Mutating a minibinder against a nuclear transport factor 2 family protein

The target is a nuclear transport factor 2 family protein from Reichenbachiella sp.

Target sequence: MKKILTLLLLLTCSSFGYSQSAPSVQEEEAVKKLVIDTFQSLLSDYDSTKIDTYCTQDFILLEHGEVWNNDTIRYYITQALRNENRASRTNRFEFIKMEKSGDMIWVAYDNWATWTKDGEVVRKMHWLESVVAVKEEDTWKLKMMHSTRIANE

Starting binder sequence: DERVREGLAVLRFFLEVQPGLGDSGAAVALEMAKYRARQRGETLTDEEAEERVEEAVEEAADDPDLQEAAEEMLAFLRRLRQ

Predicted structure:
Amino acid sequence: MKKILTLLLLLTCSSFGYSQSAPSVQEEEAVKKLVIDTFQSLLSDYDSTKIDTYCTQDFILLEHGEVWNNDTIRYYITQALRNENRASRTNRFEFIKMEKSGDMIWVAYDNWATWTKDGEVVRKMHWLESVVAVKEEDTWKLKMMHSTRIANE
Amino acid sequence: DERVREGLAVLRFFLEVQPGLGDSGAAVALEMAKYRARQRGETLTDEEAEERVEEAVEEAADDPDLQEAAEEMLAFLRRLRQ
Repeated sequence: MKKILTLLLLLTCSSFGYSQSAPSVQEEEAVKKLVIDTFQSLLSDYDSTKIDTYCTQDFILLEHGEVWNNDTIRYYITQALRNENRASRTNRFEFIKMEKSGDMIWVAYDNWATWTKDGEVVRKMHWLESVVAVKEEDTWKLKMMHSTRIANE
Repeated sequence: DERVREGLAVLRFFLEVQPGLGDSGAAVALEMAKYRARQRGETLTDEEAEERVEEAVEEAADDPDLQEAAEEMLAFLRRLRQ
């Protein structure tokens, strides 16, 4: 009887030590890279062939009362490429929190963008963003993004 | 208000394309507004886009970047009217 009770207590303690809310280090790195690469490929390099690499087919982006889908993003990339005077965009991220449940990882981060033209910074922007990443056939993809612009001071 | 929200969306697109690029950046923002309207089954004219941006100016009052974008975007749209 005492050994059975001790075993049950050890199993209970072990269960509390393994939260399903924490991704592995490899998963953390993969999803951070997914966020960074999505912005680099789609919104800095304007490569619409990468939409299906990084985003699920039903991906949506929510910003300021609007909903963008993959067709919206593709159309924007097309229009942006026609802008002969566009600046180069780079982004910097600071990841705030990441949690996992099953095949989903939720991520919150700060995102700063800098536009440069002819060696000069011509614009800076800042967002607070969150995404849901899902695992499809052993790769992580974005399923949803919510973005709120933070006004510059 | 849906009209104010549309006007703010125009200004945010303009900020993302960069207002320092002059009329070509403003033209992209206008085309994206027209595209979004078409996805709703609507047609947005240049004059209606101007009205949407004008209606958003008060809502943008506390954001210096949106205020600058509104000034530049409205100047562009008014030139289209001639």

All structures and binding outcomes described here are computed predictions, not measurements.

The first variant is Ser24Glu+Val28Ile, in the binder's second helix, where Ser24 hydrogen-bonds to target Asn83 and Val28 rests against target Gln79. Predicted binding improves, and the variant becomes the current lead. Glu24 keeps the hydrogen bond and also lies against Asn83, while Ile28 reaches target Tyr76 as well as Gln79. The larger side chains probably cover this target helix more fully, though their contributions cannot be separated.

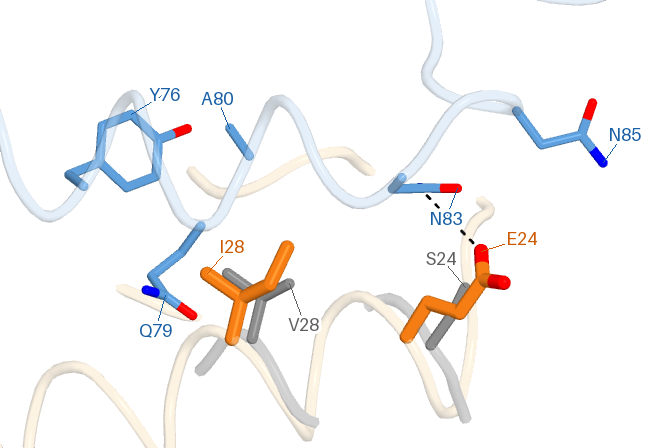
Ser24Glu+Val28Ile near target Tyr76, Gln79 and Asn83, with old side chains gray, new ones orange and target residues blue. Only one of the repeated predictions is pictured each time, with dashes for its possible hydrogen bonds; a bond that most other predictions lack is treated as absent in the text.

Arg12His+Arg38Ser+Asp63Asn+Leu66Arg spans the binder. Arg12 (first helix) touches target His64, Arg38 (second helix) hydrogen-bonds to target Tyr75, Asp63 (a loop) forms a salt bridge with target Arg149, and Leu66 (fourth helix) grazes that arginine. The combination is predicted to yield a much looser binder. The pose shifts, and only His12 holds a steady contact, a hydrogen bond to the His64 backbone. Removing a negative charge and adding a positive one near Arg149 may contribute.

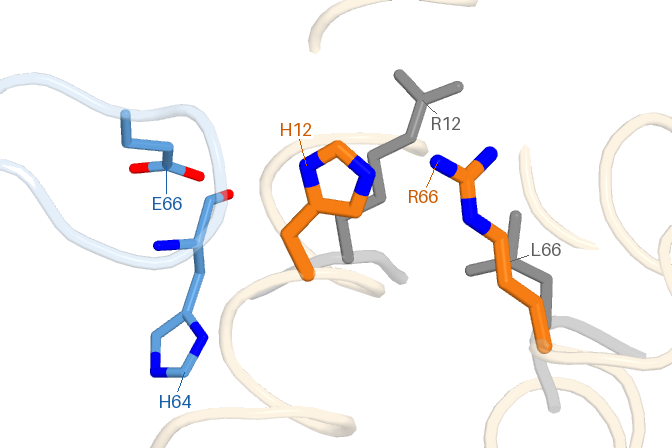
Arg12His and Leu66Arg with target His64 and Glu66, the old binder overlaid on the new pose.

Leu66Asn changes only the leucine at the edge of target Arg149. When it is introduced into the current lead, predicted binding declines sharply. Asn66 brushes target Arg123, and the distant binder Ile28 loses target Tyr76. So marginal a contact hardly explains the result; leucine may instead support the binder's own fold.

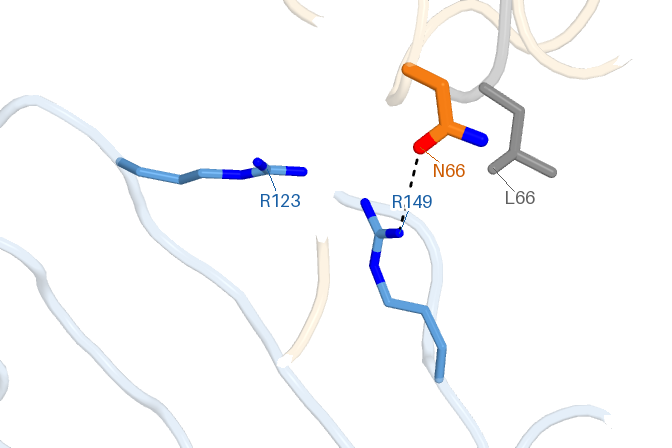
Leu66Asn beside target Arg123 and Arg149.

In Gln18Gly+Met32Ala, first-helix Gln18 starts out hydrogen-bonded to target Tyr46 and touching Arg86, while second-helix Met32 lies against target Trp68, Tyr75 and Tyr76. Versus the current lead, the variant is predicted to bind far worse. Gly18 has no steady contact, and Ala32 only skims Tyr75. Losing either the polar anchor or the cover over the aromatic patch could be responsible.

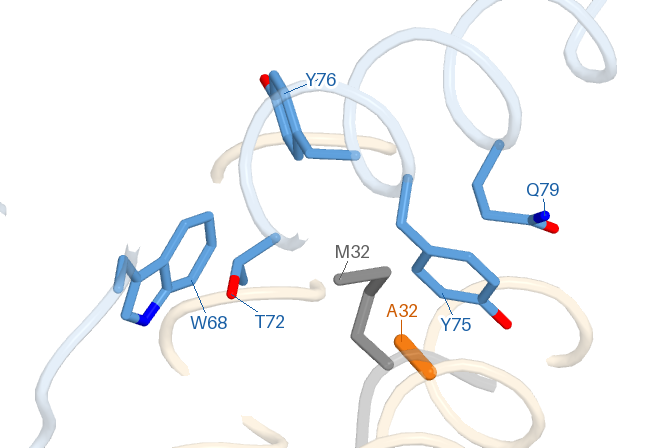
Met32Ala near target Trp68, Tyr75 and Tyr76.

Arg12Asp+Pro19Lys+Glu24Gln+Tyr35Thr replaces Arg12 at target His64, the loop residue Pro19 at target Trp115 and Arg123, Glu24 at target Asn83, and second-helix Tyr35 at target Thr72 and Tyr75. Predicted binding is greatly reduced. The binder cannot be placed reliably, so its new contacts are unknown. A lysine near Arg123 could be repelled, but no single cause can be assigned.

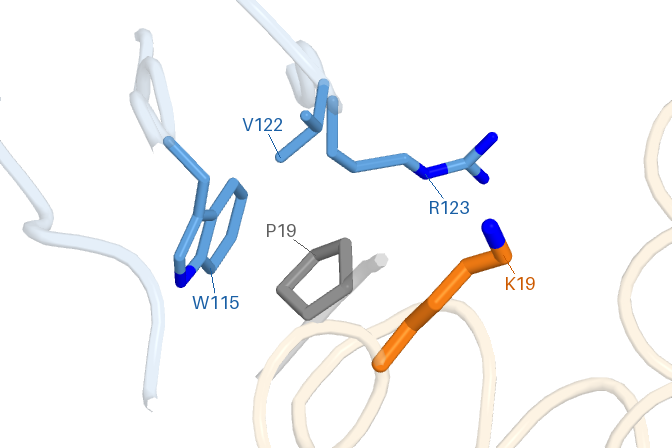
Pro19Lys with target Trp115, Val122 and Arg123.

Glu16Ser+Tyr35Asp alters the same tyrosine together with first-helix Glu16, which touches target Met125 and Trp127 but sits near the like-charged target Glu63. The pair is predicted to yield a much looser binder. Ser16 makes a backbone hydrogen bond to target Tyr76, and Asp35 hydrogen-bonds to Tyr75, but binder Glu31 loses Tyr75 and Gln79. Any relief of repulsion seems outweighed by lost contact surface.

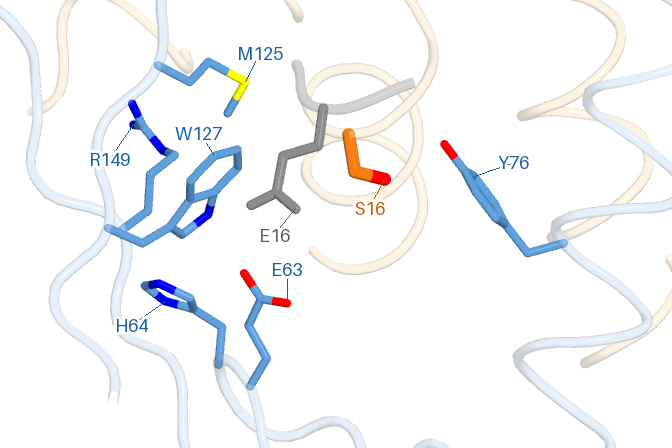
Glu16Ser among target Glu63, Tyr76, Met125 and Trp127.

Ile28Gln+Glu31Ser+Met32Lys+Tyr35Met rewrites the face of the second helix that covers target Trp68, Thr72, Tyr75, Tyr76 and Gln79, including the hydrogen bond from Glu31 to Tyr75. With these mutations, predicted binding falls steeply. Ser31 keeps that bond, but Gln28 touches only Gln79, and Lys32 and Met35 only Tyr75. The more polar face probably suits the aromatic patch poorly.

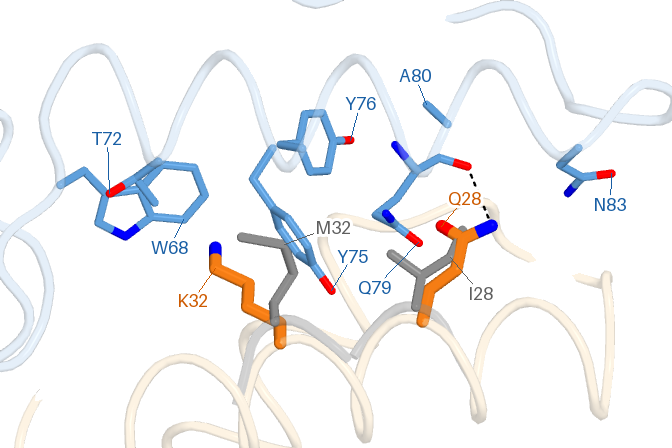
Ile28Gln and Met32Lys near target Trp68, Tyr75, Tyr76 and Gln79.

Tyr35Glu, on its own, exchanges the ring lying against target Thr72 and Tyr75 for an acid. Versus the current lead, it is predicted to bind far worse. Glu35 touches only Tyr75, and binder Glu31 no longer rests against that residue. A flexible, charged side chain is probably a poor substitute for a flat ring here.

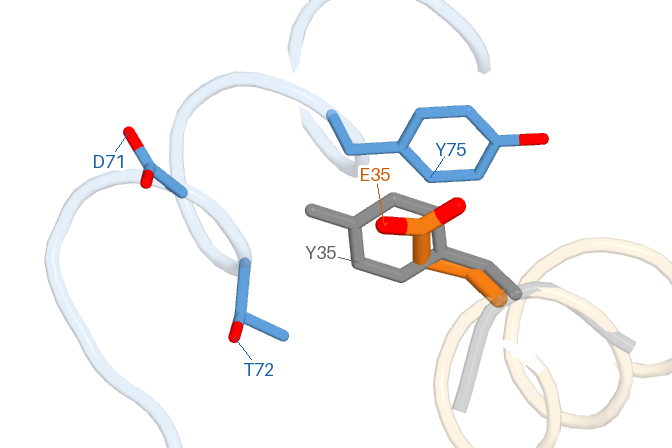
Tyr35Glu beside target Asp71, Thr72 and Tyr75.

Tyr35Leu places a hydrophobic side chain at the same site. Predicted binding is again greatly reduced. Leu35 keeps both Thr72 and Tyr75, although binder Glu31 loses target Gln79. These contacts explain little, but the result suggests that ring shape matters in this pose, beyond hydrophobicity alone.

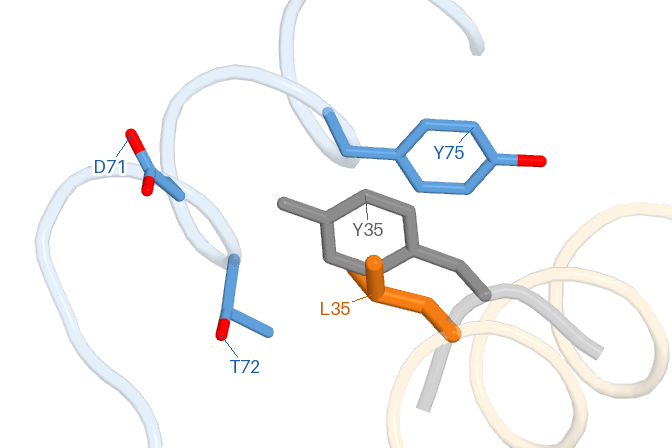
Tyr35Leu beside target Asp71, Thr72 and Tyr75.

Arg5Tyr+Leu66Asp changes first-helix Arg5, which hydrogen-bonds to the backbone of target Gly65, and the leucine near target Arg149. It is predicted to yield a much looser binder. Tyr5 finds no steady partner, whereas Asp66 gains a salt bridge with Arg149. That gain apparently cannot offset the other changes, which include lost hydrogen bonds from the second helix to target Asn83 and Tyr75.

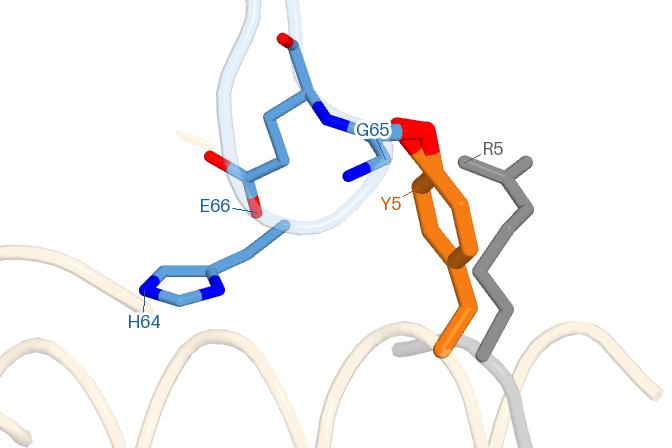
Arg5Tyr near target His64, Gly65 and Glu66.

Val17Ile+Met32Ile+Tyr35Asp+Asp65Glu involves first-helix Val17 at target Tyr76, Met32 and Tyr35 on the aromatic patch, and fourth-helix Asp65, which pairs with target Arg149 and hydrogen-bonds to Asn152. When these enter the current lead, predicted binding declines sharply. Ile17 and Glu65 preserve their contacts, but Ile32 retains only Tyr76 and Asp35 loses steady contact. Uncovering Tyr75 is a plausible cause.

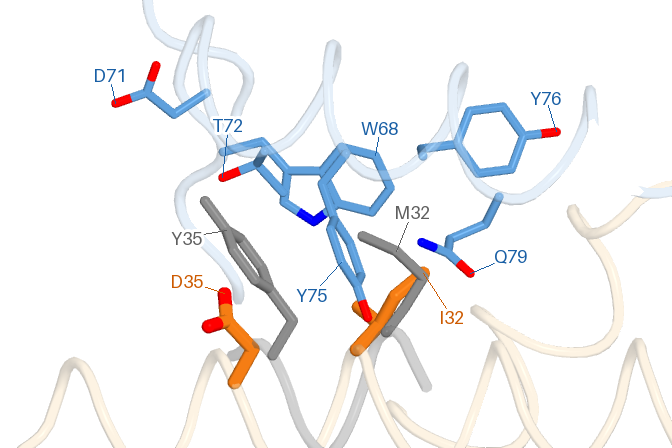
Met32Ile and Tyr35Asp near target Trp68, Thr72, Tyr75 and Tyr76.

Leu66Gln again alters the residue skirting target Arg149. Versus the current lead, it is predicted to bind far worse. Gln66 makes much the same faint contact, while first-helix contacts rearrange and binder Phe13 leaves target Tyr76. Every polar replacement at position 66 has fared badly, which fits an indirect, structural role for leucine.

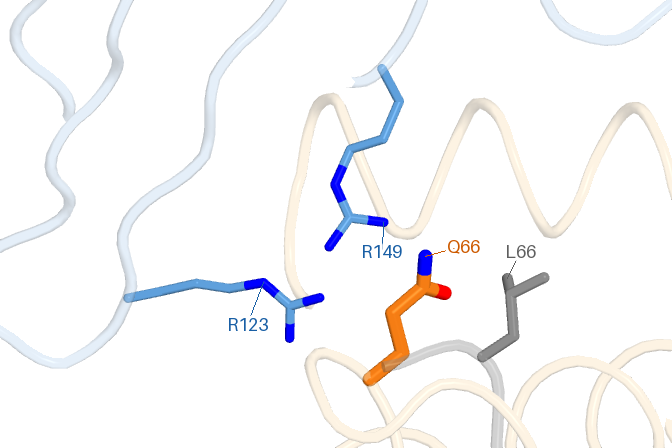
Leu66Gln near target Arg123 and Arg149, the old binder overlaid on the new pose.

Gln18Ala+Tyr35Ile replaces the glutamine bonded to target Tyr46 and the ring against target Thr72 and Tyr75. Predicted binding is greatly reduced. The pose shifts, with Ala18 just reaching target Tyr76 and Ile35 making no steady contact. Alanine cannot supply glutamine's side-chain hydrogen bond, and isoleucine has no ring, so both may contribute.

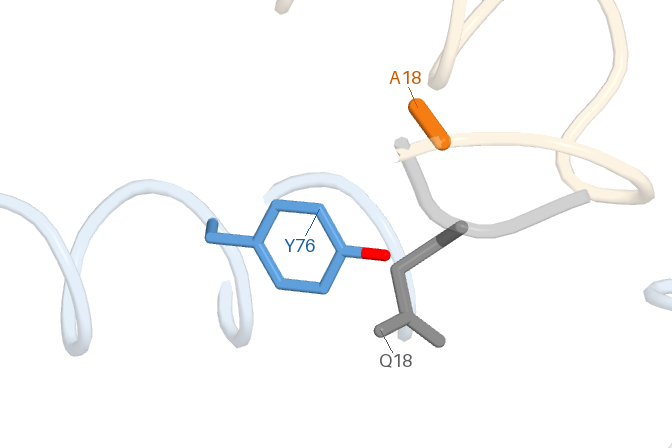
Gln18Ala with target Tyr76, the old binder overlaid on the new pose.

Glu24Tyr puts a ring in place of the glutamate hydrogen-bonded to target Asn83. It is predicted to yield a much looser binder. Tyr24 lies against target Arg82 and Asn83 without that bond, and the pose moves. This polar end of the target helix may accommodate a flexible, polar side chain more readily than a bulky ring.

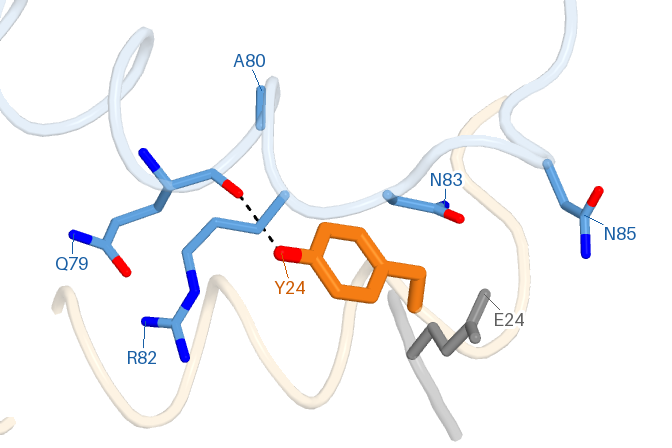
Glu24Tyr near target Gln79, Arg82, Asn83 and Asn85.

Pro19Gly changes the loop residue after the first helix, which rests against target Trp115 and Arg123. When it is introduced, predicted binding improves, and the variant becomes the current lead. Gly19 makes a backbone hydrogen bond to Arg123, and the pose shifts. Binder Val10 gains target Tyr76, Phe13 gains Ala80 and Leu15 gains Arg123, although other contacts, including the Glu24 hydrogen bond to Asn83, disappear. Glycine's flexibility probably lets the first helix settle into a better position.

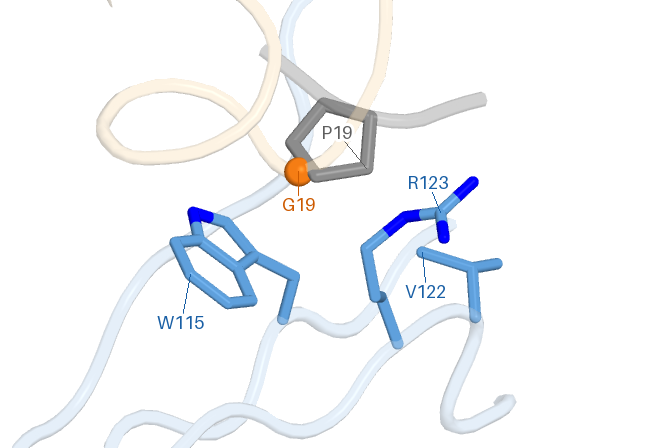
Pro19Gly beside target Trp115, Val122 and Arg123.

Ala9Val+Glu31Asp+Tyr35His+Arg52Ile builds on this pose. First-helix Ala9 only brushes target Glu66 and Trp68, Glu31 now forms a salt bridge with target Arg82, Tyr35 touches target Tyr75, and third-helix Arg52 has no steady contact. Versus the current lead, the variant is predicted to bind better, and all four mutations are carried forward. Val9 sits against Glu66 and Trp68, Asp31 keeps the salt bridge, His35 grazes Tyr75, and Ile52 stays out of contact. Binder Glu16 also gains a salt bridge with target Arg149. Valine's added bulk may help, though it is not isolated, and position 35 may matter less in the shifted pose.

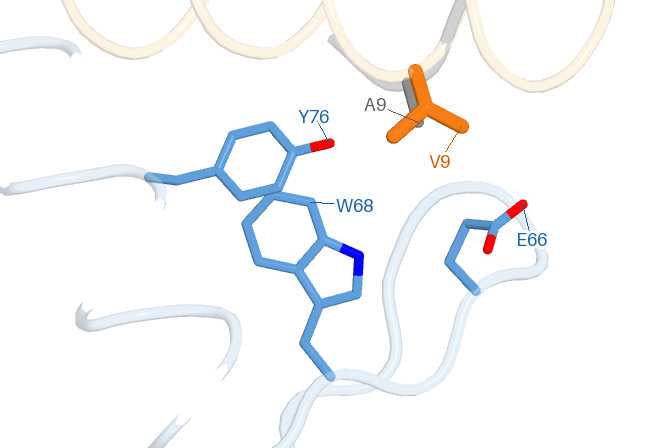
Ala9Val near target Glu66, Trp68 and Tyr76.

Phe13Val alters the first-helix residue lying against target Trp68, Tyr76 and Ala80. Predicted binding is reduced. Val13 retains only Trp68, and binder Val10 also loses Tyr76. New backbone hydrogen bonds form nearby, but valine is probably too short to span this hydrophobic surface.

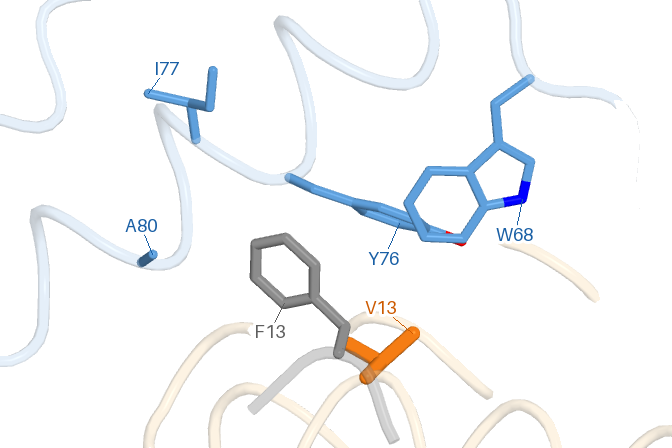
Phe13Val among target Trp68, Tyr76, Ile77 and Ala80.

Gln18Trp replaces a glutamine that now hydrogen-bonds to target Tyr46, Asn83 and the Ala80 backbone. It is predicted to yield a much looser binder. Trp18 keeps the backbone bond and touches Ala80, Asn83 and Arg86, but loses the bonds to Tyr46 and Asn83. Glutamine's amide can both donate and accept hydrogen bonds, a role that tryptophan, like glycine and alanine, seems unable to fill.

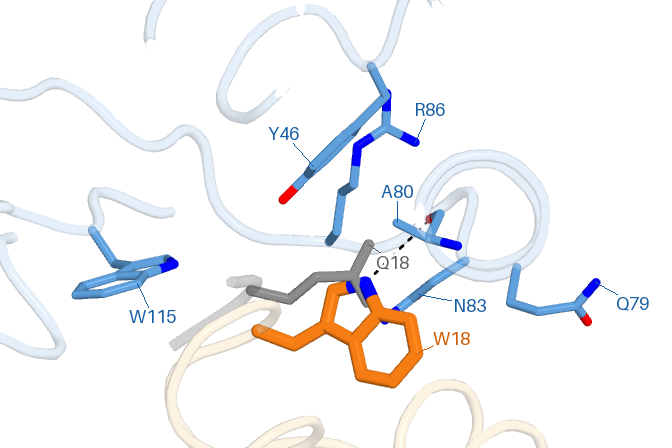
Gln18Trp among target Tyr46, Ala80, Asn83 and Arg86.

The best design is therefore Ala9Val+Pro19Gly+Ser24Glu+Val28Ile+Glu31Asp+Tyr35His+Arg52Ile. It has a confidently modelled interface and is predicted to bind far better than the starting binder.

Final binder sequence: DERVREGLVVLRFFLEVQGGLGDEGAAIALDMAKHRARQRGETLTDEEAEEIVEEAVEEAADDPDLQEAAEEMLAFLRRLRQ

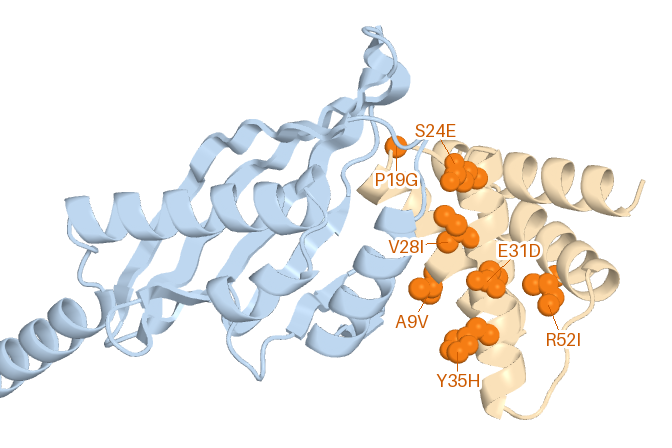
The final complex, with the target pale blue, the binder pale orange and side chains that differ from the start as orange spheres.

The predictions favor hydrophobic cover over target Trp68, Tyr75, Tyr76 and Ala80, supplied by binder Val9, Val10, Phe13 and Met32, with Ile28 continuing along the target helix. Binder Leu15 and Val17 add contacts at target Met125 and at Leu43 and Tyr46, respectively. The polar sites appear to suit glutamine at binder position 18, bonded to target Tyr46 and Asn83, glycine at 19 beside target Arg123, and glutamate at 24 near target Asn83 and Asn85.

Around these, the best model matches charges. Binder Asp31 pairs with target Arg82, Glu16 and Asp63 with target Arg149, Asp65 and Glu68 with target Arg123, and Arg5 with target Glu66, although none of these pairs is tested alone.

The predictions disfavor shrinking Phe13, placing bulky rings at binder positions 18 or 24, and making Leu66 polar. Variants that replace Met32 also fare badly, though always alongside other mutations. At position 35 they favor keeping a ring, tyrosine or histidine, with the caution that acidic and aliphatic replacements are tried only before the Pro19Gly shift.